The target is N-(5'-phosphoribosyl)anthranilate isomerase from Rhodobacterales, possibly a single domain of it.

Target sequence: MLVKSPNHAREWIDQVFAAKSVARGGIVRRSVAWVEHEIGRGRFIQEVEARGFHLLECGGQFIVICNRRPIRNLV

Starting nanobody, numbered sequentially along the chain: QVQLQESGGGLVQAGGSLRVSCAASGRTSSIYIVAWFRQAPGKEREFLAAMTSRGFREYGDSVRGRFTISRDYAKNSVDLQLDGLRPEDTAVYYCAATDLPVEMDDPENYDYWGQGTQVTVSS

Structure prediction before any mutation:
Amino acid sequence: MLVKSPNHAREWIDQVFAAKSVARGGIVRRSVAWVEHEIGRGRFIQEVEARGFHLLECGGQFIVICNRRPIRNLV
Amino acid sequence: QVQLQESGGGLVQAGGSLRVSCAASGRTSSIYIVAWFRQAPGKEREFLAAMTSRGFREYGDSVRGRFTISRDYAKNSVDLQLDGLRPEDTAVYYCAATDLPVEMDDPENYDYWGQGTQVTVSS
Repeated sequence: MLVKSPNHAREWIDQVFAAKSVARGGIVRRSVAWVEHEIGRGRFIQEVEARGFHLLECGGQFIVICNRRPIRNLV
Repeated sequence: QVQLQESGGGLVQAGGSLRVSCAASGRTSSIYIVAWFRQAPGKEREFLAAMTSRGFREYGDSVRGRFTISRDYAKNSVDLQLDGLRPEDTAVYYCAATDLPVEMDDPENYDYWGQGTQVTVSS
């Protein structure tokens, strides 16, 4: 059990951003601790930024808004 | 495909401990995340813990510090140690698995489910 070990950072990142919600400009949520464990904080930020997406951190979670539309903070 | 089977449930007095185990059979080479959930009657399924093949572990807020997920290499299982049990921990405990690095706490992300094991905690 727990046998799959993906070829690391590239494959993990590609699977995160392969979700249908990403293709529709939606939202993806991932634990900060998990991201740091798998690929590191810096690499994740670079990957989000390279796609032109938005990244928030709240309550130990990364929240990625998977589109390039401007953000307006209302509060 | 993958079949999951939980074991180790039972009746225990408040303050006691149990260990529940999740064994897999079939095409298990693709399993990346194993998670534990529970469901009490009339309630929604609750995330307890998950473990990845790379050793990352995550816990639900309600059980952090009391429950421990671990891999048992001898049994080839993923176990959940339940300590400090309370009557409100009474539920059916489910094992679930997926091959993708998805949100661990969302039961809809899991492709394979066991039938569950009953844990009952008496006062």

Every structure and effect on binding described here came from calculation rather than experiment.

## Candidate 1

The first mutation was I33->A, in CDR1, where the isoleucine rested against target W34. It was predicted to bind worse than the starting design, which remained the incumbent. The alanine variant could not be placed reliably on the target, perhaps because a methyl group covers too little of the tryptophan ring.

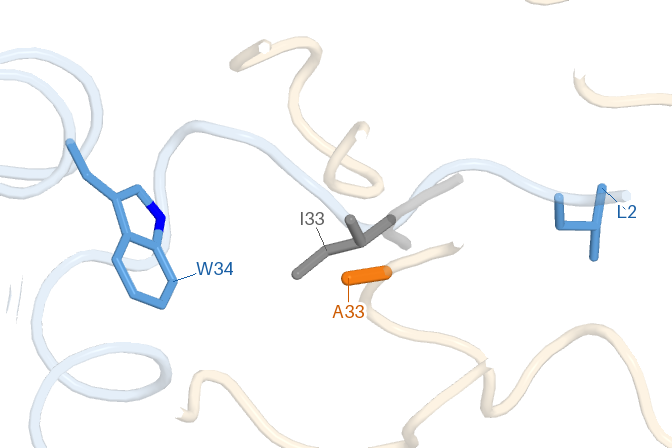
I33->A near target L2 and W34, with the old side chain gray, the new one orange and target residues blue. Throughout, dashed lines are the polar contacts of just the one model drawn; the discussion ignores those that don't recur across predictions.

## Candidate 2

G55->D + F56->Y altered CDR2. G55 had grazed target H37, while F56 lay against target A33, W34 and H37. The calculation favored the pair, which became the incumbent. Y56 kept the ring contacts and added a hydrogen bond to target S31, whereas D55 still only grazed H37. The new hydroxyl is a plausible contributor, but the two effects were not separated.

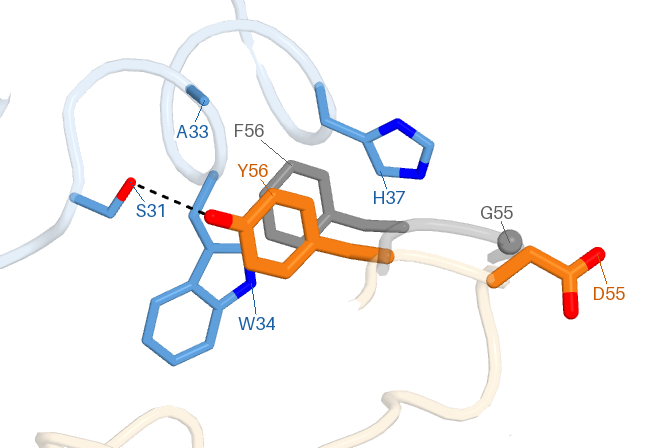
G55->D + F56->Y with target S31, A33, W34 and H37.

## Candidate 3

Y32->M + M51->Y + S53->R + M104->L spanned all three CDRs. Y32 had hydrogen-bonded to target W12, W34 and E38, and M104 had leaned on W34. S53 brushed target L2, and M51 had no lasting partner.

This combination was predicted to bind better and was carried forward. L104 kept the W34 contact, M32 only skimmed target W12 and Q15, and neither Y51 nor R53 engaged the target steadily. Binder E58 regained a hydrogen bond to target S31. These contacts do not readily explain the gain, but the hydrogen bonds of Y32 were evidently dispensable here.

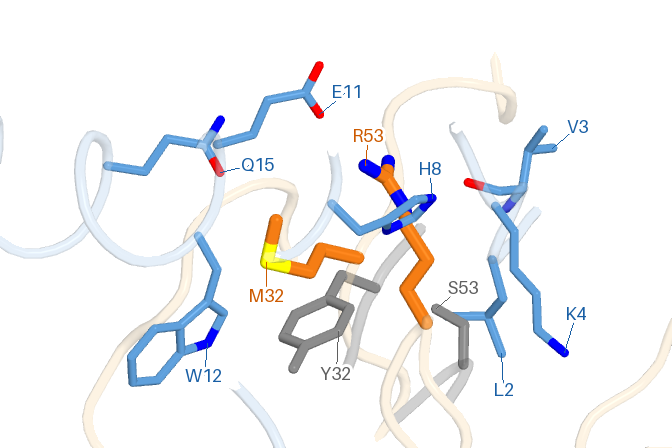
Y32->M and S53->R with target L2, K4, H8, E11, W12 and Q15.

## Candidate 4

D55->T replaced a CDR2 aspartate that had only marginal contact with target H37. The mutation was expected to hurt greatly and was dropped. Threonine grazed H37 too, but binder R54 now sat close to target K4, another positive charge. The aspartate may have been offsetting the positive charge gathered in this region.

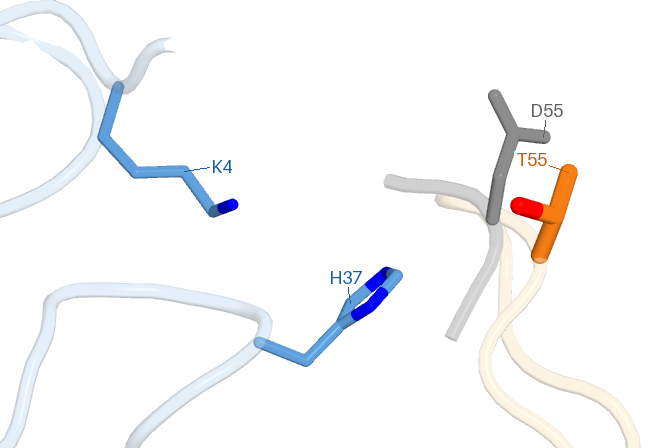
D55->T with target K4 and H37.

## Candidate 5

In R53->L + L104->W, the CDR2 arginine had no persistent partner, and the CDR3 leucine lay against target W34. The pair was strongly disfavored by the calculation and set aside. No trustworthy complex emerged. Tryptophan may have been too bulky beside W34, or the arginine may have mattered more than its contacts suggested.

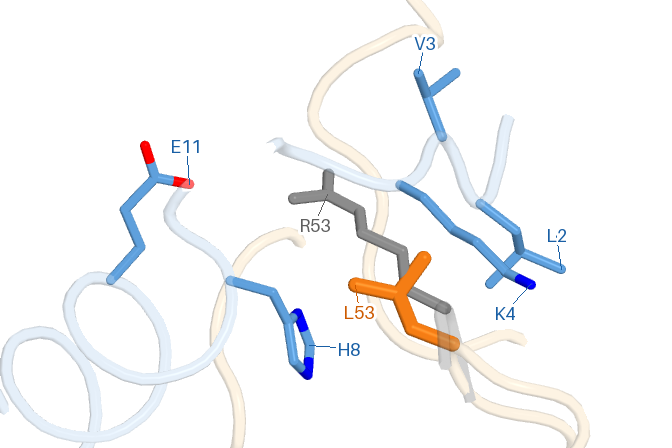
R53->L with target L2, V3, K4, H8 and E11.

## Candidate 6

Y56->F + V102->E removed the hydroxyl that bonded to target S31 and replaced a CDR3 valine lightly touching target R30 and W34. The result was predicted to bind worse, so the incumbent stood.

F56 kept its ring contacts, but both it and binder E58 lacked hydrogen bonds to S31. E102 formed a salt bridge with target R30, binder R53 formed one with target E11, and binder T28 bonded to the backbone of target M1. New polar contacts thus did not guarantee a gain, though either mutation could have caused the loss.

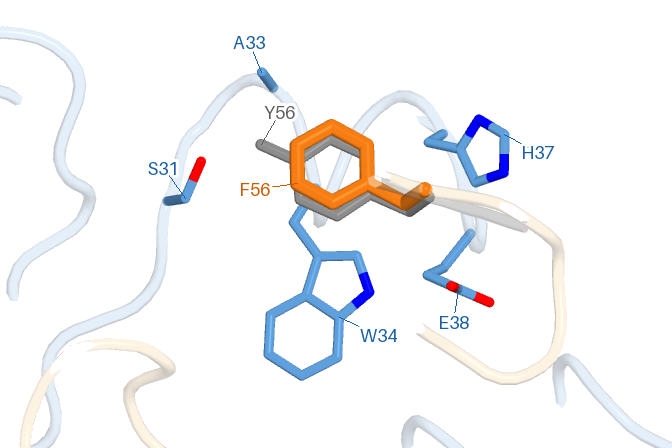
Y56->F with target S31, A33, W34 and H37.

## Candidate 7

I33->D put a carboxylate where the CDR1 isoleucine met target W34. It was predicted to be highly deleterious and was discarded. As with alanine, the binding mode was uncertain. Both results suggest a need for a sizable nonpolar side chain, and aspartate probably added the cost of burying a charge.

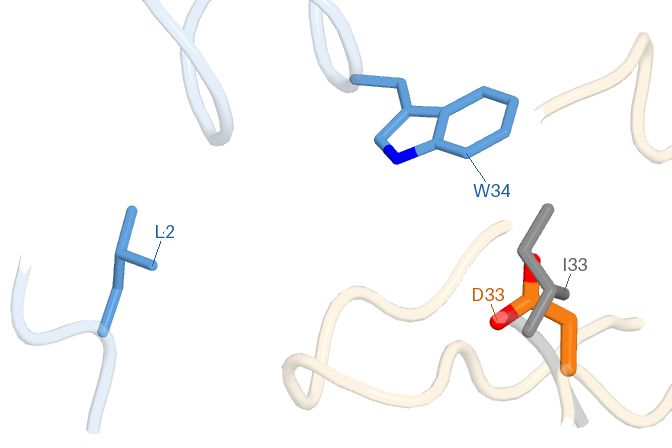
I33->D with target L2 and W34.

## Candidate 8

R54->M + Y56->A + V102->Y + E103->Q changed CDR2 and CDR3 together. R54 had touched target H8, made a backbone hydrogen bond with H37 and formed a salt bridge with E38. Y56 had covered target A33, W34 and H37 and bonded to S31. V102 had skimmed target R30 and W34, while E103 bonded to the R29 backbone and paired with the charge of R30.

The variant was predicted to bind far worse and was not kept. It had no dependable placement. Losing an aromatic ring and charged partners at once could explain this, but no single mutation can be blamed.

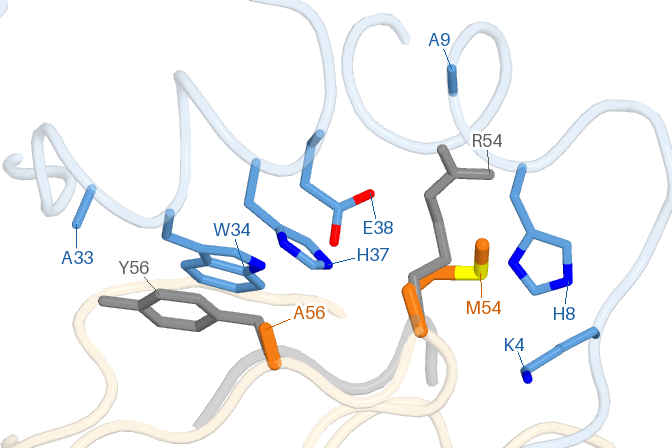
R54->M and Y56->A, overlaid on the incumbent's pose, with target H8, A33, W34, H37 and E38.

## Candidate 9

Y51->L + E58->H changed both ends of CDR2. Y51 had no regular target contact, and E58 hydrogen-bonded to target S31. The calculation heavily disfavored the pair, leaving the incumbent in place. The complex was too uncertain to interpret. Histidine may have disrupted the S31 bond, or leucine may have supported the loop less well.

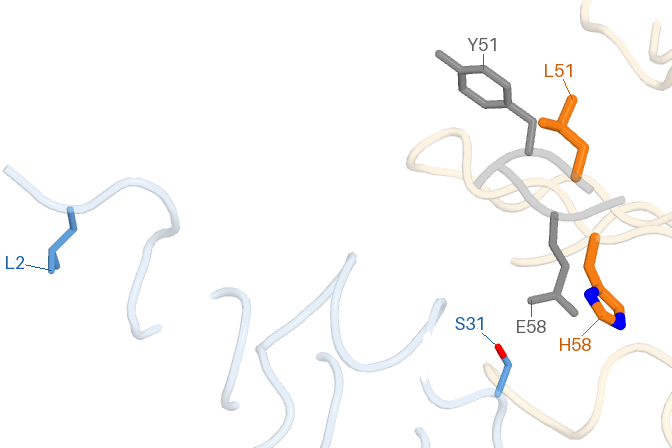
Y51->L + E58->H with target L2 and S31.

## Candidate 10

D55->Y + P101->V replaced the aspartate near target H37 and a well-embedded CDR3 proline. P101 had nestled against target W12, Q15, V16 and W34, with a backbone hydrogen bond to R30. The pair was expected to hurt severely and was rejected. No reliable pose was found. Proline probably both fills this site and stiffens the loop, but losing D55 had already been costly alone.

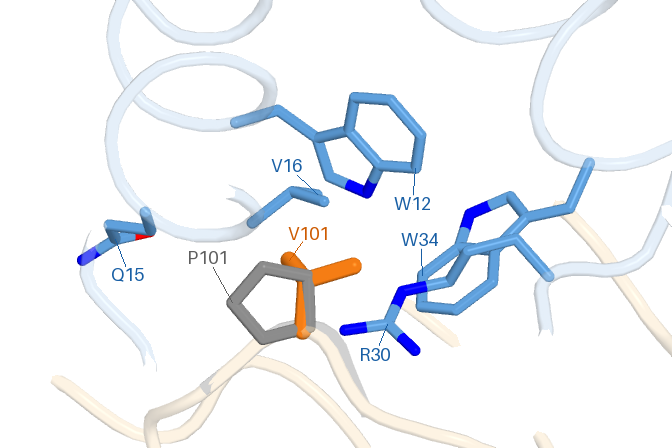
P101->V, superimposed on the incumbent's pose, with target W12, Q15, V16, R30 and W34.

## Candidate 11

V102->E was now tested alone, at the valine that skimmed target R30 and W34. It was predicted to be deleterious, and valine stayed. The glutamate made only glancing contact with target A19, R30 and W34, without the salt bridge seen in candidate 6. An acid here may not recover the cost of shedding water. It could also account for that earlier loss, leaving the value of the Y56 hydroxyl unsettled.

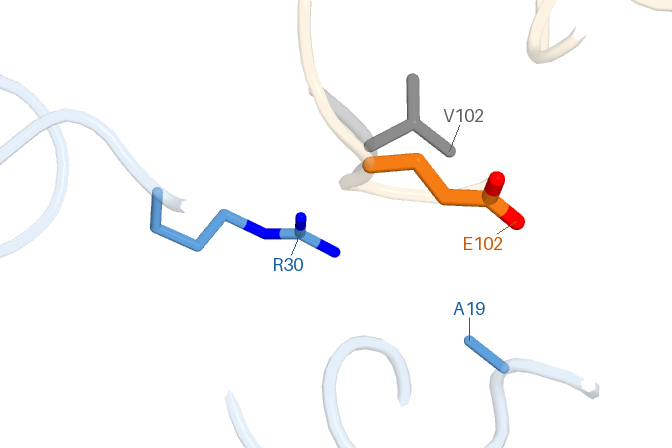
V102->E with target A19 and R30.

## Candidate 12

I31->Y + V34->M + Y56->I + P101->K combined two CDR1 positions lacking stable contacts with two interface residues. Y56 had lain on target A33, W34 and H37, and P101 against target W12, Q15, V16 and W34. Predicted binding was much worse, and the set was abandoned. Its placement could not be trusted. A lysine among tryptophans and the loss of the tyrosine ring are both plausible causes.

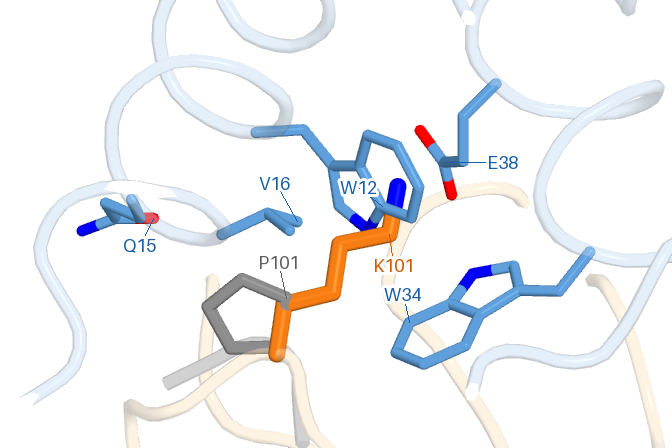
P101->K, laid onto the incumbent's pose, with target W12, Q15, V16 and W34.

## Candidate 13

D55->Q exchanged the aspartate beside target H37 for a neutral amide. The calculation disfavored it, though less than threonine, and D55 was retained. Glutamine touched H37 just as lightly. Since both neutral replacements lost ground, the negative charge probably mattered, perhaps through nearby target K4.

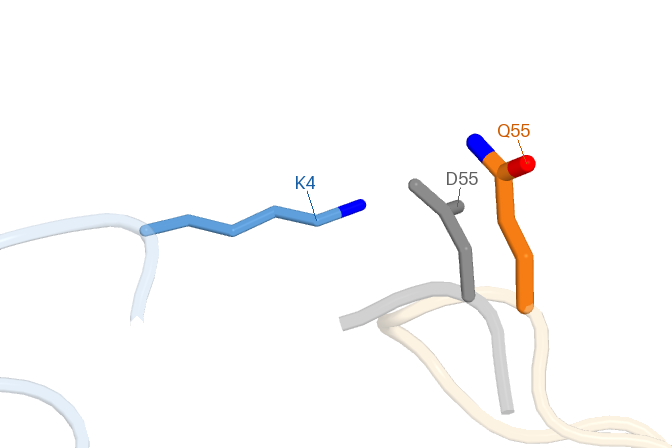
D55->Q with target K4.

## Candidate 14

R54->N + D99->S replaced the CDR2 arginine that engaged target H8, H37 and E38, along with a CDR3 aspartate brushing target Q15. The pair was predicted to be beneficial and became the incumbent.

N54 preserved the H8 contact and the backbone bond with H37, and it met E38 with a hydrogen bond instead of a salt bridge. S99 had no consistent partner. Binder R53 now bonded to target H8 and formed a salt bridge with E11, while binder T28 bonded to the backbone of target M1. The smaller, neutral N54 may have made room for R53, although S99 could also have contributed.

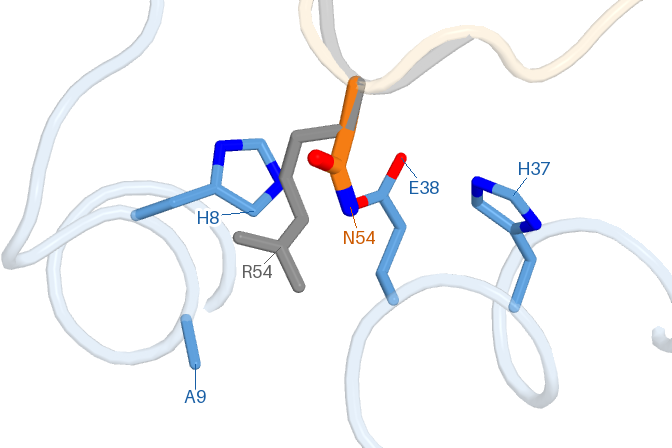
R54->N with target H8, A9, H37 and E38.

## Candidate 15

L100->V shortened a CDR3 side chain that lay against target Q15. It was expected to help and was adopted into the incumbent. Valine made only faint contact with Q15, so added contact does not explain the gain. Its branching near the backbone may have steadied the loop beside P101.

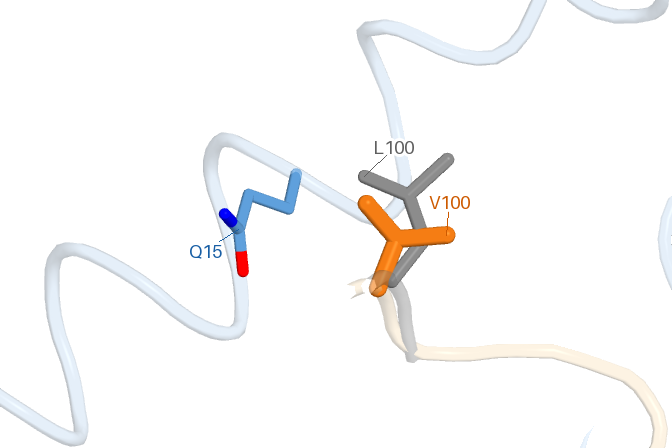
L100->V with target Q15.

## Candidate 16

D105->S removed the CDR3 carboxylate that formed a salt bridge with target R29. The variant was predicted to bind far worse and was not adopted. Serine found no lasting partner. Binder N54 lost its hydrogen bond to target E38, which binder T52 picked up, and binder Y56 and E58 both lost theirs to target S31. The salt bridge may therefore have helped position the whole nanobody.

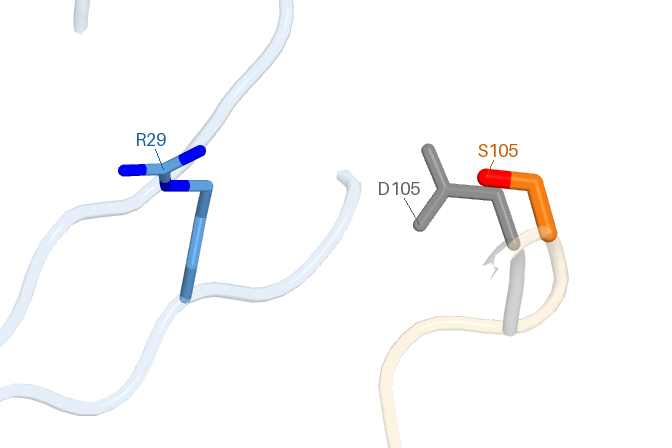
D105->S with target R29.

## The resulting design

Candidate 15 was the best overall, with far better predicted binding than the start and a confidently modelled interface. It carried Y32->M + M51->Y + S53->R + R54->N + G55->D + F56->Y + D99->S + L100->V + M104->L.

Final sequence: QVQLQESGGGLVQAGGSLRVSCAASGRTSSIMIVAWFRQAPGKEREFLAAYTRNDYREYGDSVRGRFTISRDYAKNSVDLQLDGLRPEDTAVYYCAATSVPVELDDPENYDYWGQGTQVTVSS

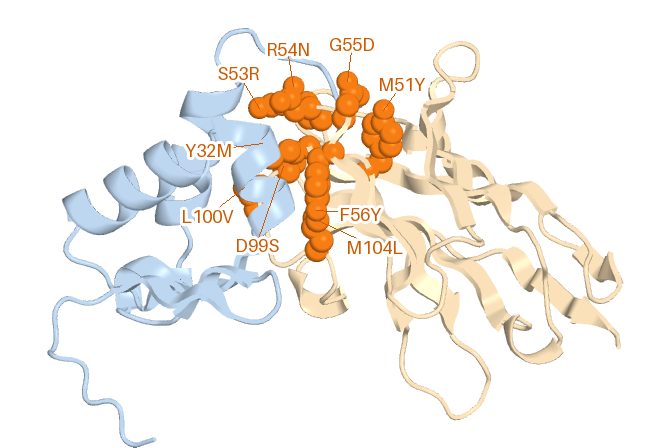
The whole final complex, with the target pale blue, the binder pale orange and side chains that differ from the start as orange spheres.

In this model, binder D55 formed a salt bridge with target K4, consistent with the charge explanation. The target's N-terminus also lay against the nanobody, with M1 touching binder A24, T28, I31 and V78, and L2 touching binder V34, Y51, R53 and R71.

## What the target wants

The predictions favored a largely nonpolar cover for target W34, supplied by binder I33, T52, Y56, P101 and L104. Isoleucine at 33 had direct support from single mutations. The case for an aromatic ring at 56 and proline at 101 rested on their contacts and on combined mutations.

Around this core, the calculations favored complementary charges: binder D55 near target K4, D105 at R29 and, less directly tested, E103 at R30 and R53 at E11. Hydrogen bonds from binder N54 to target E38, and from binder Y56 and E58 to target S31, completed the modelled interface. Valine was preferred to leucine at binder position 100.

The predictions argued against shrinking I33 or making it acidic, against neutralizing D55 or D105, and against placing glutamate at binder position 102, even with a target arginine close by.